Engineer: The target is a transglycosylase, with this sequence: MKPVKAKCEVCEHVFRVQMLVARLSNRVDKHYFICPSCKTEFVSYYSNREMRQLQKEISELYKGFRKCYTEEQAKVIQAKIDKKDLEFKWLRDKLRTEIESNLPK

The starting design is a 73-residue minibinder: MDPKFERLKRKLYHVLNIRNFLDGYEANKPLTIVLDKDIVGDDKQIKAMFKELADKYGATFDPKTLTINIPAQ

Modelled complex:
């Protein structure tokens, strides 16, 4: 995946997003990136073990497109990705709420 | 190896890459995504796909600047 190019809405600097991961505690990871100019943190999402497993499965499914020889194979892969993506989003929203309600300021 | 097919794949991967970023970006801060001009060019179909994608996520696609503006939630 190619790094996404973004403009920081705090300082207007244009940069390539470099996703960083920090372990917060208890198997929870923070996925974030930083504007290299103003150092503003942009938290993309938090993940736990179950979510990281889903991401791995989704990532492997995306690689499977390179091995598809038929349209039917590609449709099966896309359907599996869509289902896992919905589950990931539900877990993501739930975890973000739990973590951000408990984060110290 | 068909150059036209490879260009189409790069364009579709760009759309997918941006979709994945939008799906994963849950921050309450606004952000502007800058699309790759070398990939998108003047391709009206790919621009339409980015317009639909931006609309889906409550963002705004600007076809002149090739940007997607993500508002604060």
């Amino acid at each position: 995946m190619k790094p996404v190019k973004a403009k920081c809405e705090v300082c207007e600097h244009v940069f390539r997003v470099q996703m960083l991961v920090a372990r917060l505690s208890n198997r929870v990871d923070k996925h974030y990136f930083i504007c290299p100019s103003c150092k503003t943190e942009f938290v993309s999402y938090y993940s736990n073990r179950e979510m990281r497993q889903l991401q791995k499965e989704i990532s492997e499914l995306y690689k499977g497109f390179r091995k598809c020889y038929t349209e039917e194979q590609a449709k099966v892969i896309q359907a599996k990705i869509d289902k896992k993506d919905l589950e990931f989003k539900w877990l993501r929203d739930k975890l973000r709420t739990e973590i951000e309600s408990n984060l110290p300021k | 190896m068909d150059p036209k097919f490879e260009r189409l794949k790069r364009k579709l991967y760009h759309v997918l890459n941006i979709r994945n970023f939008l799906d994963g970006y849950e921050a309450n801060k606004p952000l502007t995504i800058v699309l790759d001009k070398d990939i998108v060019g003047d391709d009206k179909q790919i621009k339409a796909m980015f317009k639909e994608l931006a609309d889906k996520y409550g963002a705004t696609f600007d076809p002149k600047t090739l940007t997607i503006n993500i508002p604060a939630q």

Where do they meet?

Analyst: The binder's first strand pairs with the target's Lys5 to Lys7. Its first helix and the following loop cover a hydrophobic patch around target Val4, Phe33 and Phe42, and reach a charged helix bearing Asp85, Arg92 and Arg96. All structures and binding changes here are computed, not measured.

Engineer: Does the first trial, F21Q/L31M, strengthen the binder's predicted hold?

Analyst: Binder Phe21 rests on target Val4, Val17 and Phe33, and binder Leu31 on Ala6, Phe33 and Phe42. No, predicted binding gets far weaker, with no reliable pose. Polar glutamine probably suits this patch poorly, though methionine may contribute. The start remains the current lead.

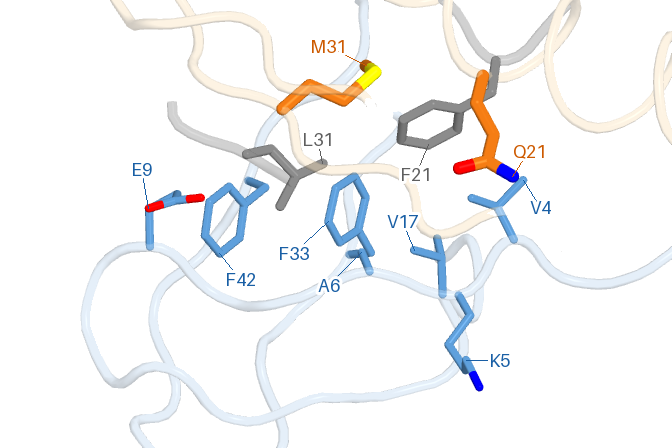
F21Q/L31M is laid onto the earlier pose near target Val4, Phe33 and Phe42, with old side chains gray, new ones orange and target residues blue. Each close-up shows one of several predicted models, with close polar atoms joined by dashes; a bond that most other predictions lack is treated as absent in the text.

Engineer: Briefly, Y25R/P30R and binding?

Analyst: Binder Tyr25 lies against target Phe33 and Phe42, and Pro30 against target Glu9. The pair impairs predicted binding. Arg30 keeps the Glu9 contact, but Arg25 only grazes target Ser44 and Arg92, so lost aromatic packing is the likely cost.

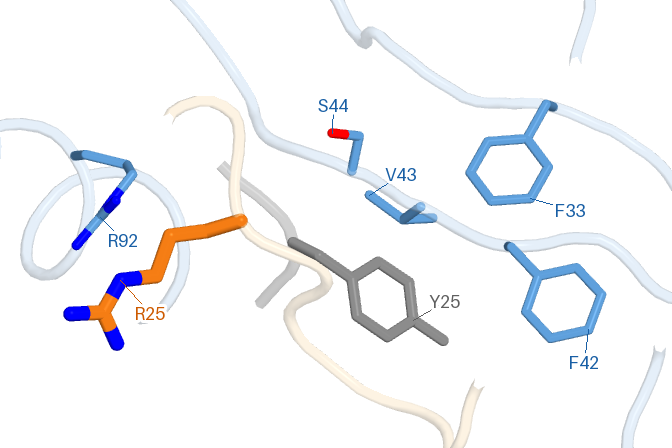
Y25R is shown with target Phe33, Phe42, Ser44 and Arg92.

Engineer: I'm deciding whether to order K29D/Q73Y. Is it predicted to bind better or worse than the current lead?

Analyst: Binder Lys29 lies along target Thr40 and Phe42 and hydrogen-bonds to Glu41's backbone; binder Gln73 has no steady partner. Far worse, by prediction, and the placement is uncertain. Aspartate may be too short and too acidic for that spot, but its effect isn't isolated.

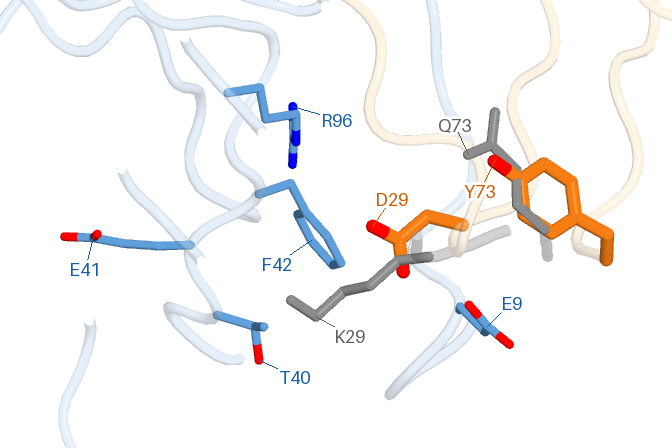
K29D/Q73Y is shown with target Thr40, Glu41 and Phe42.

Engineer: Does N20V/T32D tend to improve or spoil modelled binding?

Analyst: Binder Asn20 touches target Met1, while Thr32 pairs backbones with target Lys7 and hydrogen-bonds to Glu9. It is predicted to spoil binding badly, leaving no dependable pose. One possible cause is the new aspartate repelling Glu9.

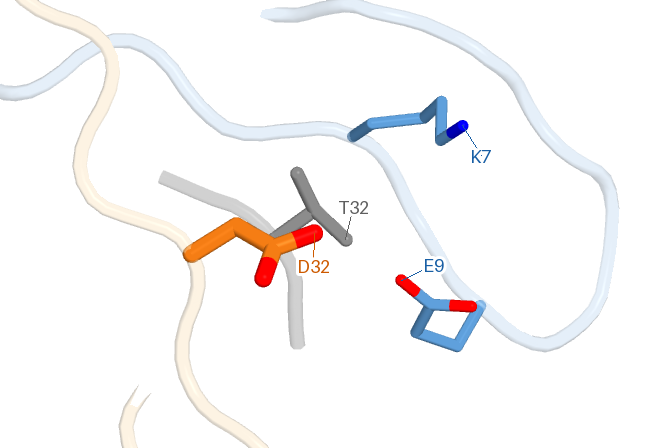
T32D is laid onto the earlier pose beside target Lys7 and Glu9.

Engineer: Is R19K/F21Y expected to strengthen the hold?

Analyst: Binder Arg19 forms a salt bridge with target Asp85, and Phe21 sits on the hydrophobic patch. No, modelled binding weakens, and the new contacts are uncertain. Both changes are conservative, but lysine may bridge less well, or the patch may resist a hydroxyl.

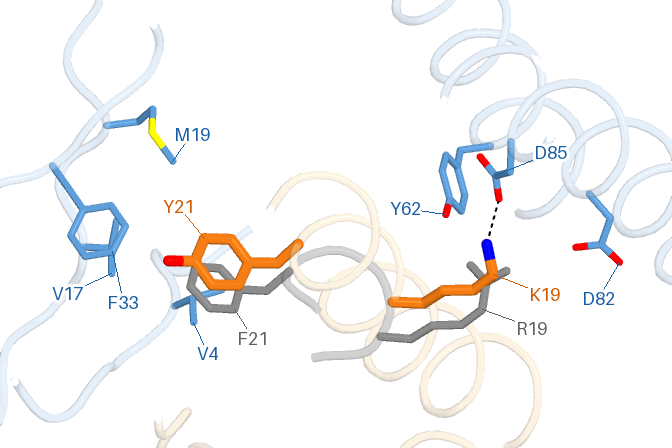
R19K/F21Y is shown with target Val4, Val17, Phe33 and Asp85.

Engineer: What about Y13W/L16S and binding?

Analyst: Binder Tyr13 has no stable contact, and Leu16 leans on target Tyr62. Essentially no predicted effect, so the current lead stays. Trp13 reaches target Met1 while Ser16 loses its partner; these may offset each other, or both may matter little.

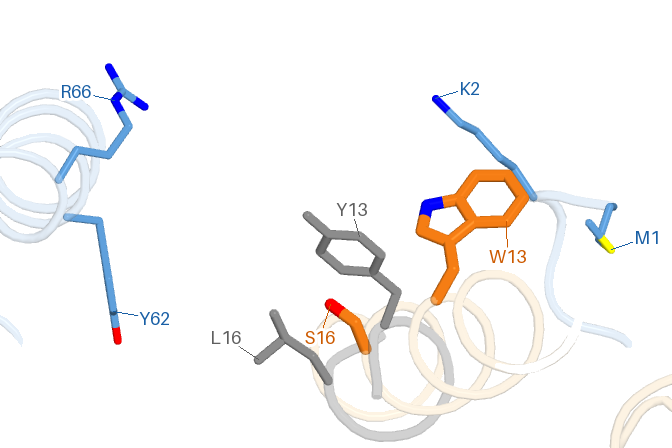
Y13W/L16S is shown with target Met1 and Tyr62.

Engineer: Is E26I predicted to bind better or worse than the current lead?

Analyst: Binder Glu26 pairs backbones with target Ser44, forms a salt bridge with Arg92 and touches Arg96, but sits near acidic Asp93. Better; predicted binding improves, making this the current lead. Ile26 keeps the backbone pairing and nestles against target Ser44, Tyr45, Tyr46 and Arg96. Added packing and relief from repulsion plausibly outweigh the lost bridge. The binder's N-terminal end also gains contacts around target Tyr69.

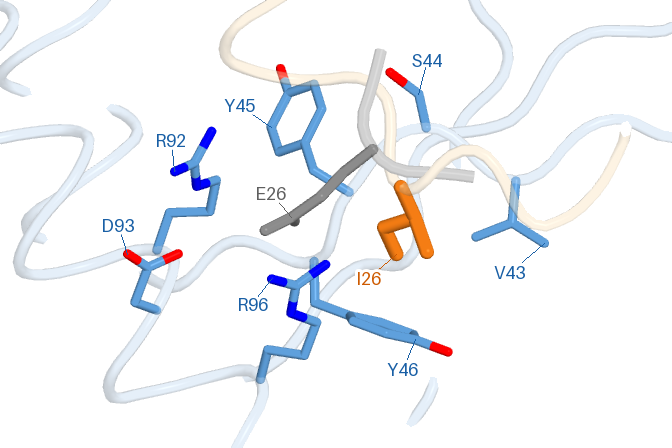
E26I is shown with target Ser44, Tyr45, Tyr46, Arg92 and Arg96.

Engineer: Does I26E/N28Y improve or spoil computed binding?

Analyst: Binder Ile26 has the packing just described, while Asn28 only brushes target Val43. It improves predicted binding greatly and becomes the current lead. Glu26 regains its Arg92 bridge, and Tyr28 spreads across target Val43, Tyr46, Arg96 and Glu100. This design differs from the start only by N28Y, so tyrosine earns the credit over the start, probably by covering surface that asparagine cannot reach.

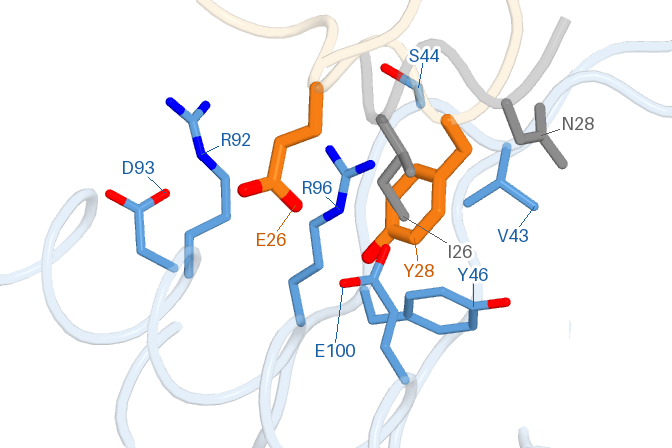
I26E/N28Y is shown with target Val43, Tyr46, Arg92, Arg96 and Glu100.

Engineer: Does Y13L/N17D tighten the binder's predicted grip?

Analyst: Binder Tyr13 skims target Met1; binder Asn17 rests on that methionine and hydrogen-bonds to target Lys2's backbone. No, computed binding weakens. Leu13 gains target Tyr62, Phe65 and Arg66, but Asp17 makes only glancing contacts, and several salt bridges disappear elsewhere. Aspartate cannot donate asparagine's hydrogen bond, which may contribute.

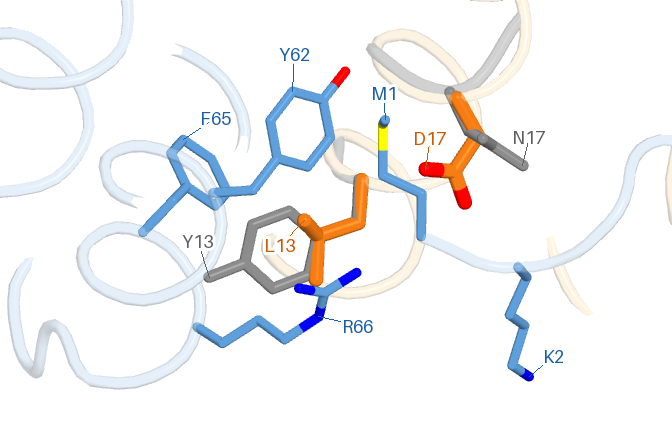
Y13L/N17D is shown near target Met1, Lys2 and Tyr62, with the old binder laid onto the new pose.

Engineer: In short, Y13F/L31Y and binding?

Analyst: Binder Tyr13 hardly engages, whereas Leu31 sits among target Ala6, Phe33 and Phe42. The pair severely impairs predicted binding, and no trustworthy pose emerges. Tyrosine may be too bulky or polar for leucine's place, although the changes aren't separated.

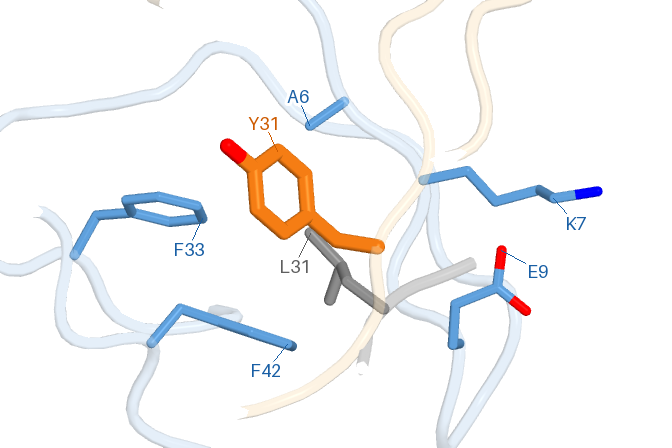
L31Y is shown with target Ala6, Phe33 and Phe42.

Engineer: If I order M1G, should I expect better or worse binding?

Analyst: The binder's own Met1 has no steady target contact. Much worse; predicted binding drops sharply. Gly1 has no partner either, and binder Val34 gains contact with target Ala6. The contacts don't explain this result.

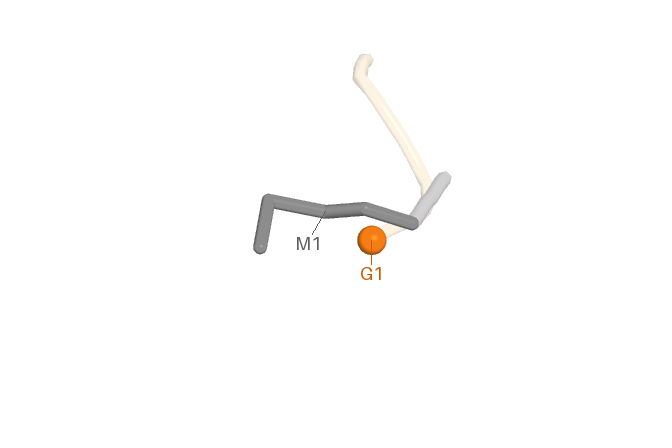
M1G is shown with the old binder laid onto the new pose and no target residue close enough to draw.

Engineer: Does N17H tend to help or harm modelled binding?

Analyst: Binder Asn17 touches target Met1 and bonds to Lys2's backbone. It is predicted to harm binding greatly. His17 lies against target Met1, Pro3 and Val4 without that bond, and salt bridges to target Lys5 and Lys89 vanish. Extra packing apparently cannot replace a well-placed amide.

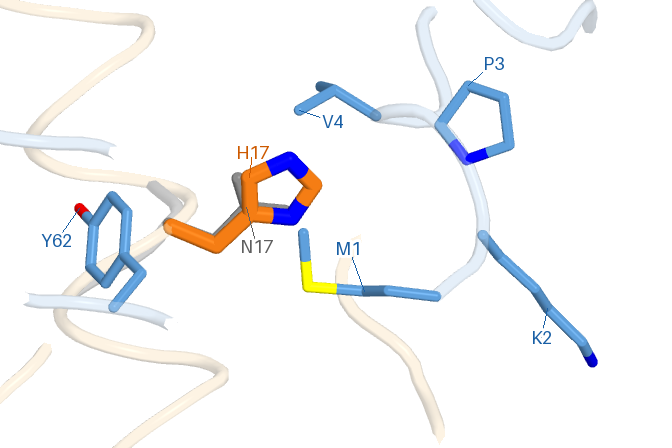
N17H is shown near target Met1, Lys2, Pro3 and Val4, with the old binder laid onto the new pose.

Engineer: Is M1G/D23N expected to strengthen the hold?

Analyst: Binder Met1 has no partner, while Asp23 bridges to target Lys89 and bonds through its backbone to Arg92, but lies near acidic Asp85. Yes, predicted binding strengthens, and both changes enter the current lead. Asn23 gives up the bridge, keeps the Arg92 bond and hydrogen-bonds to Asp85's backbone. Binder Phe5 also gains target Cys68, Tyr69 and Thr70. Since M1G alone fares badly, D23N appears responsible, probably by replacing repulsion with a hydrogen bond.

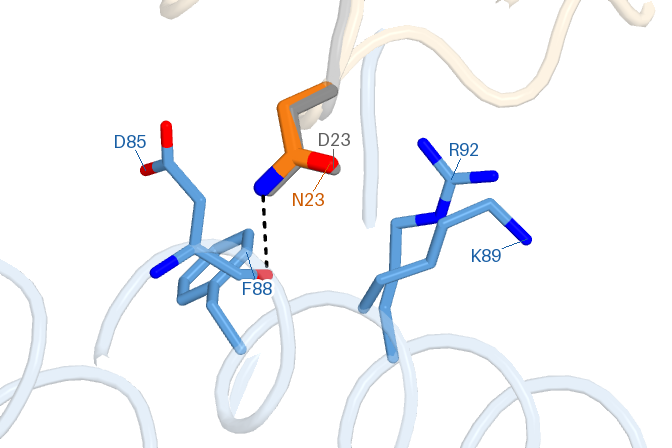
D23N is shown near target Asp85, Lys89 and Arg92, with the old binder laid onto the new pose.

Engineer: Briefly, P30K/T32L and binding?

Analyst: Binder Pro30 touches target Glu9, and Thr32 pairs with target Lys7. It strongly impairs modelled binding. Both new residues keep those contacts, though others go, including binder Lys29's bond to target Glu41. Perhaps rigid proline and strand-favoring threonine hold this segment in shape.

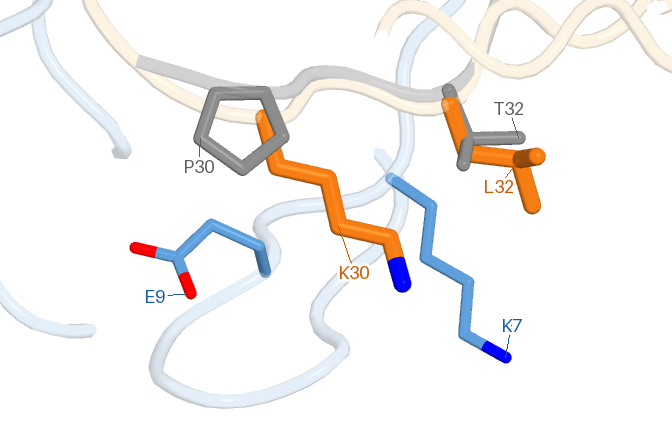
P30K/T32L is shown with target Lys7 and Glu9.

Engineer: I'm considering K29Y. Is its predicted binding better or worse than the current lead's?

Analyst: Binder Lys29 contacts target Thr40, Phe42 and the Glu41 backbone. Worse; expected binding drops. Tyr29 lies on target Phe42 and Val43, losing Thr40 and the hydrogen bond. Lysine seems to fit because it combines a flexible nonpolar stem with a donor at its tip.

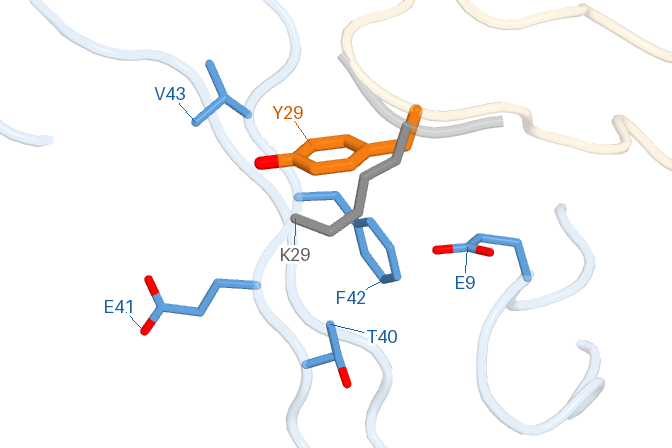
K29Y is shown with target Thr40, Glu41, Phe42 and Val43.

Engineer: Would F21W/D36S improve or spoil computed binding?

Analyst: Binder Phe21 covers target Val4, Val17 and Phe33, and Asp36 bridges to target Lys2. It spoils predicted binding severely. Trp21 loses Val17, Ser36 has no stable partner, and binder Ile33 leaves target Val4. A poorly fitting ring and the missing charge could both matter.

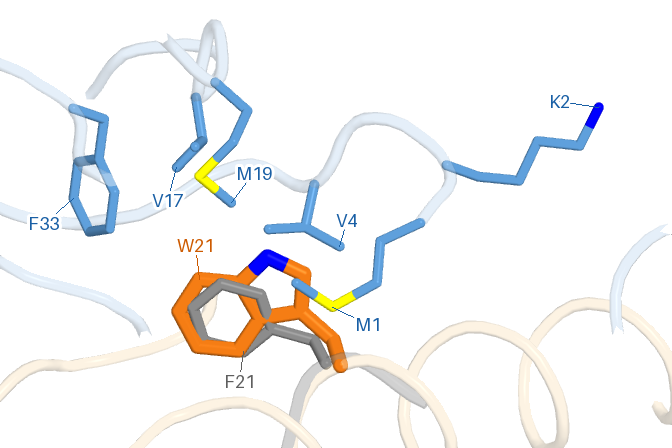
F21W is shown with target Val4, Val17 and Phe33.

Engineer: Does F21L/D36N strengthen predicted binding?

Analyst: Binder Phe21 and Asp36 start from the same packing and salt bridge. No, computed binding gets far weaker. Leu21 retains only target Val4, and Asn36 scarcely reaches target Lys2. Leucine is probably too small to span the patch, but the lost bridge again clouds the cause.

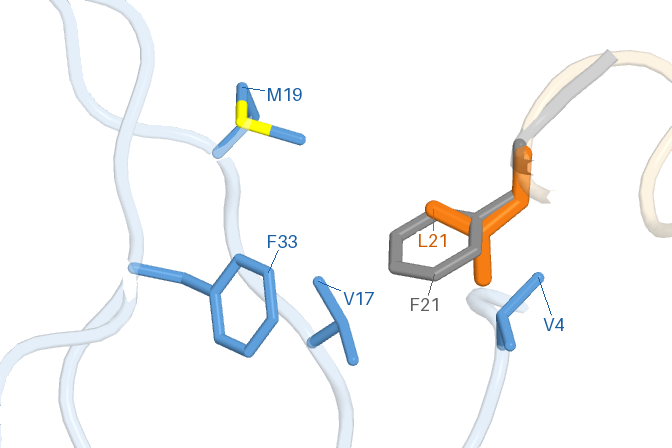
F21L is shown with target Val4, Val17 and Phe33.

Engineer: Which design comes out best overall?

Analyst: The start plus M1G/D23N/N28Y, which is predicted to bind far better than the start: GDPKFERLKRKLYHVLNIRNFLNGYEAYKPLTIVLDKDIVGDDKQIKAMFKELADKYGATFDPKTLTINIPAQ

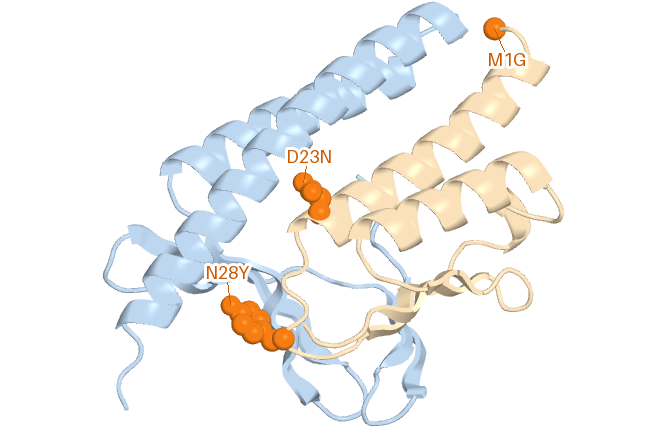
The whole final complex shows the target in pale blue and the binder in pale orange, with side chains that differ from the start as orange spheres.

Engineer: What does this target want from a binder?

Analyst: On the hydrophobic patch, the predictions favor binder Phe21, Tyr25 and Leu31, beside a strand that pairs with the target through Thr32 and Val34. Every variant replacing one of those three patch residues ranks lower, though each carries a second change. The clearest gain is tyrosine at binder position 28, against target Val43, Tyr46 and Arg96.

Around that core, they favor asparagine at binder positions 17 and 23 and lysine at 29, each hydrogen-bonding to the target's backbone. Binder Arg19 and Asp36 supply complementary charges. Position 26 accepts glutamate or isoleucine, both pairing with target Ser44, though only glutamate is tried alongside Tyr28.

The predictions argue against an acid at binder position 23, against resizing the patch residues or making them more polar, and against trading a hydrogen bond to the target's backbone for a bulkier ring.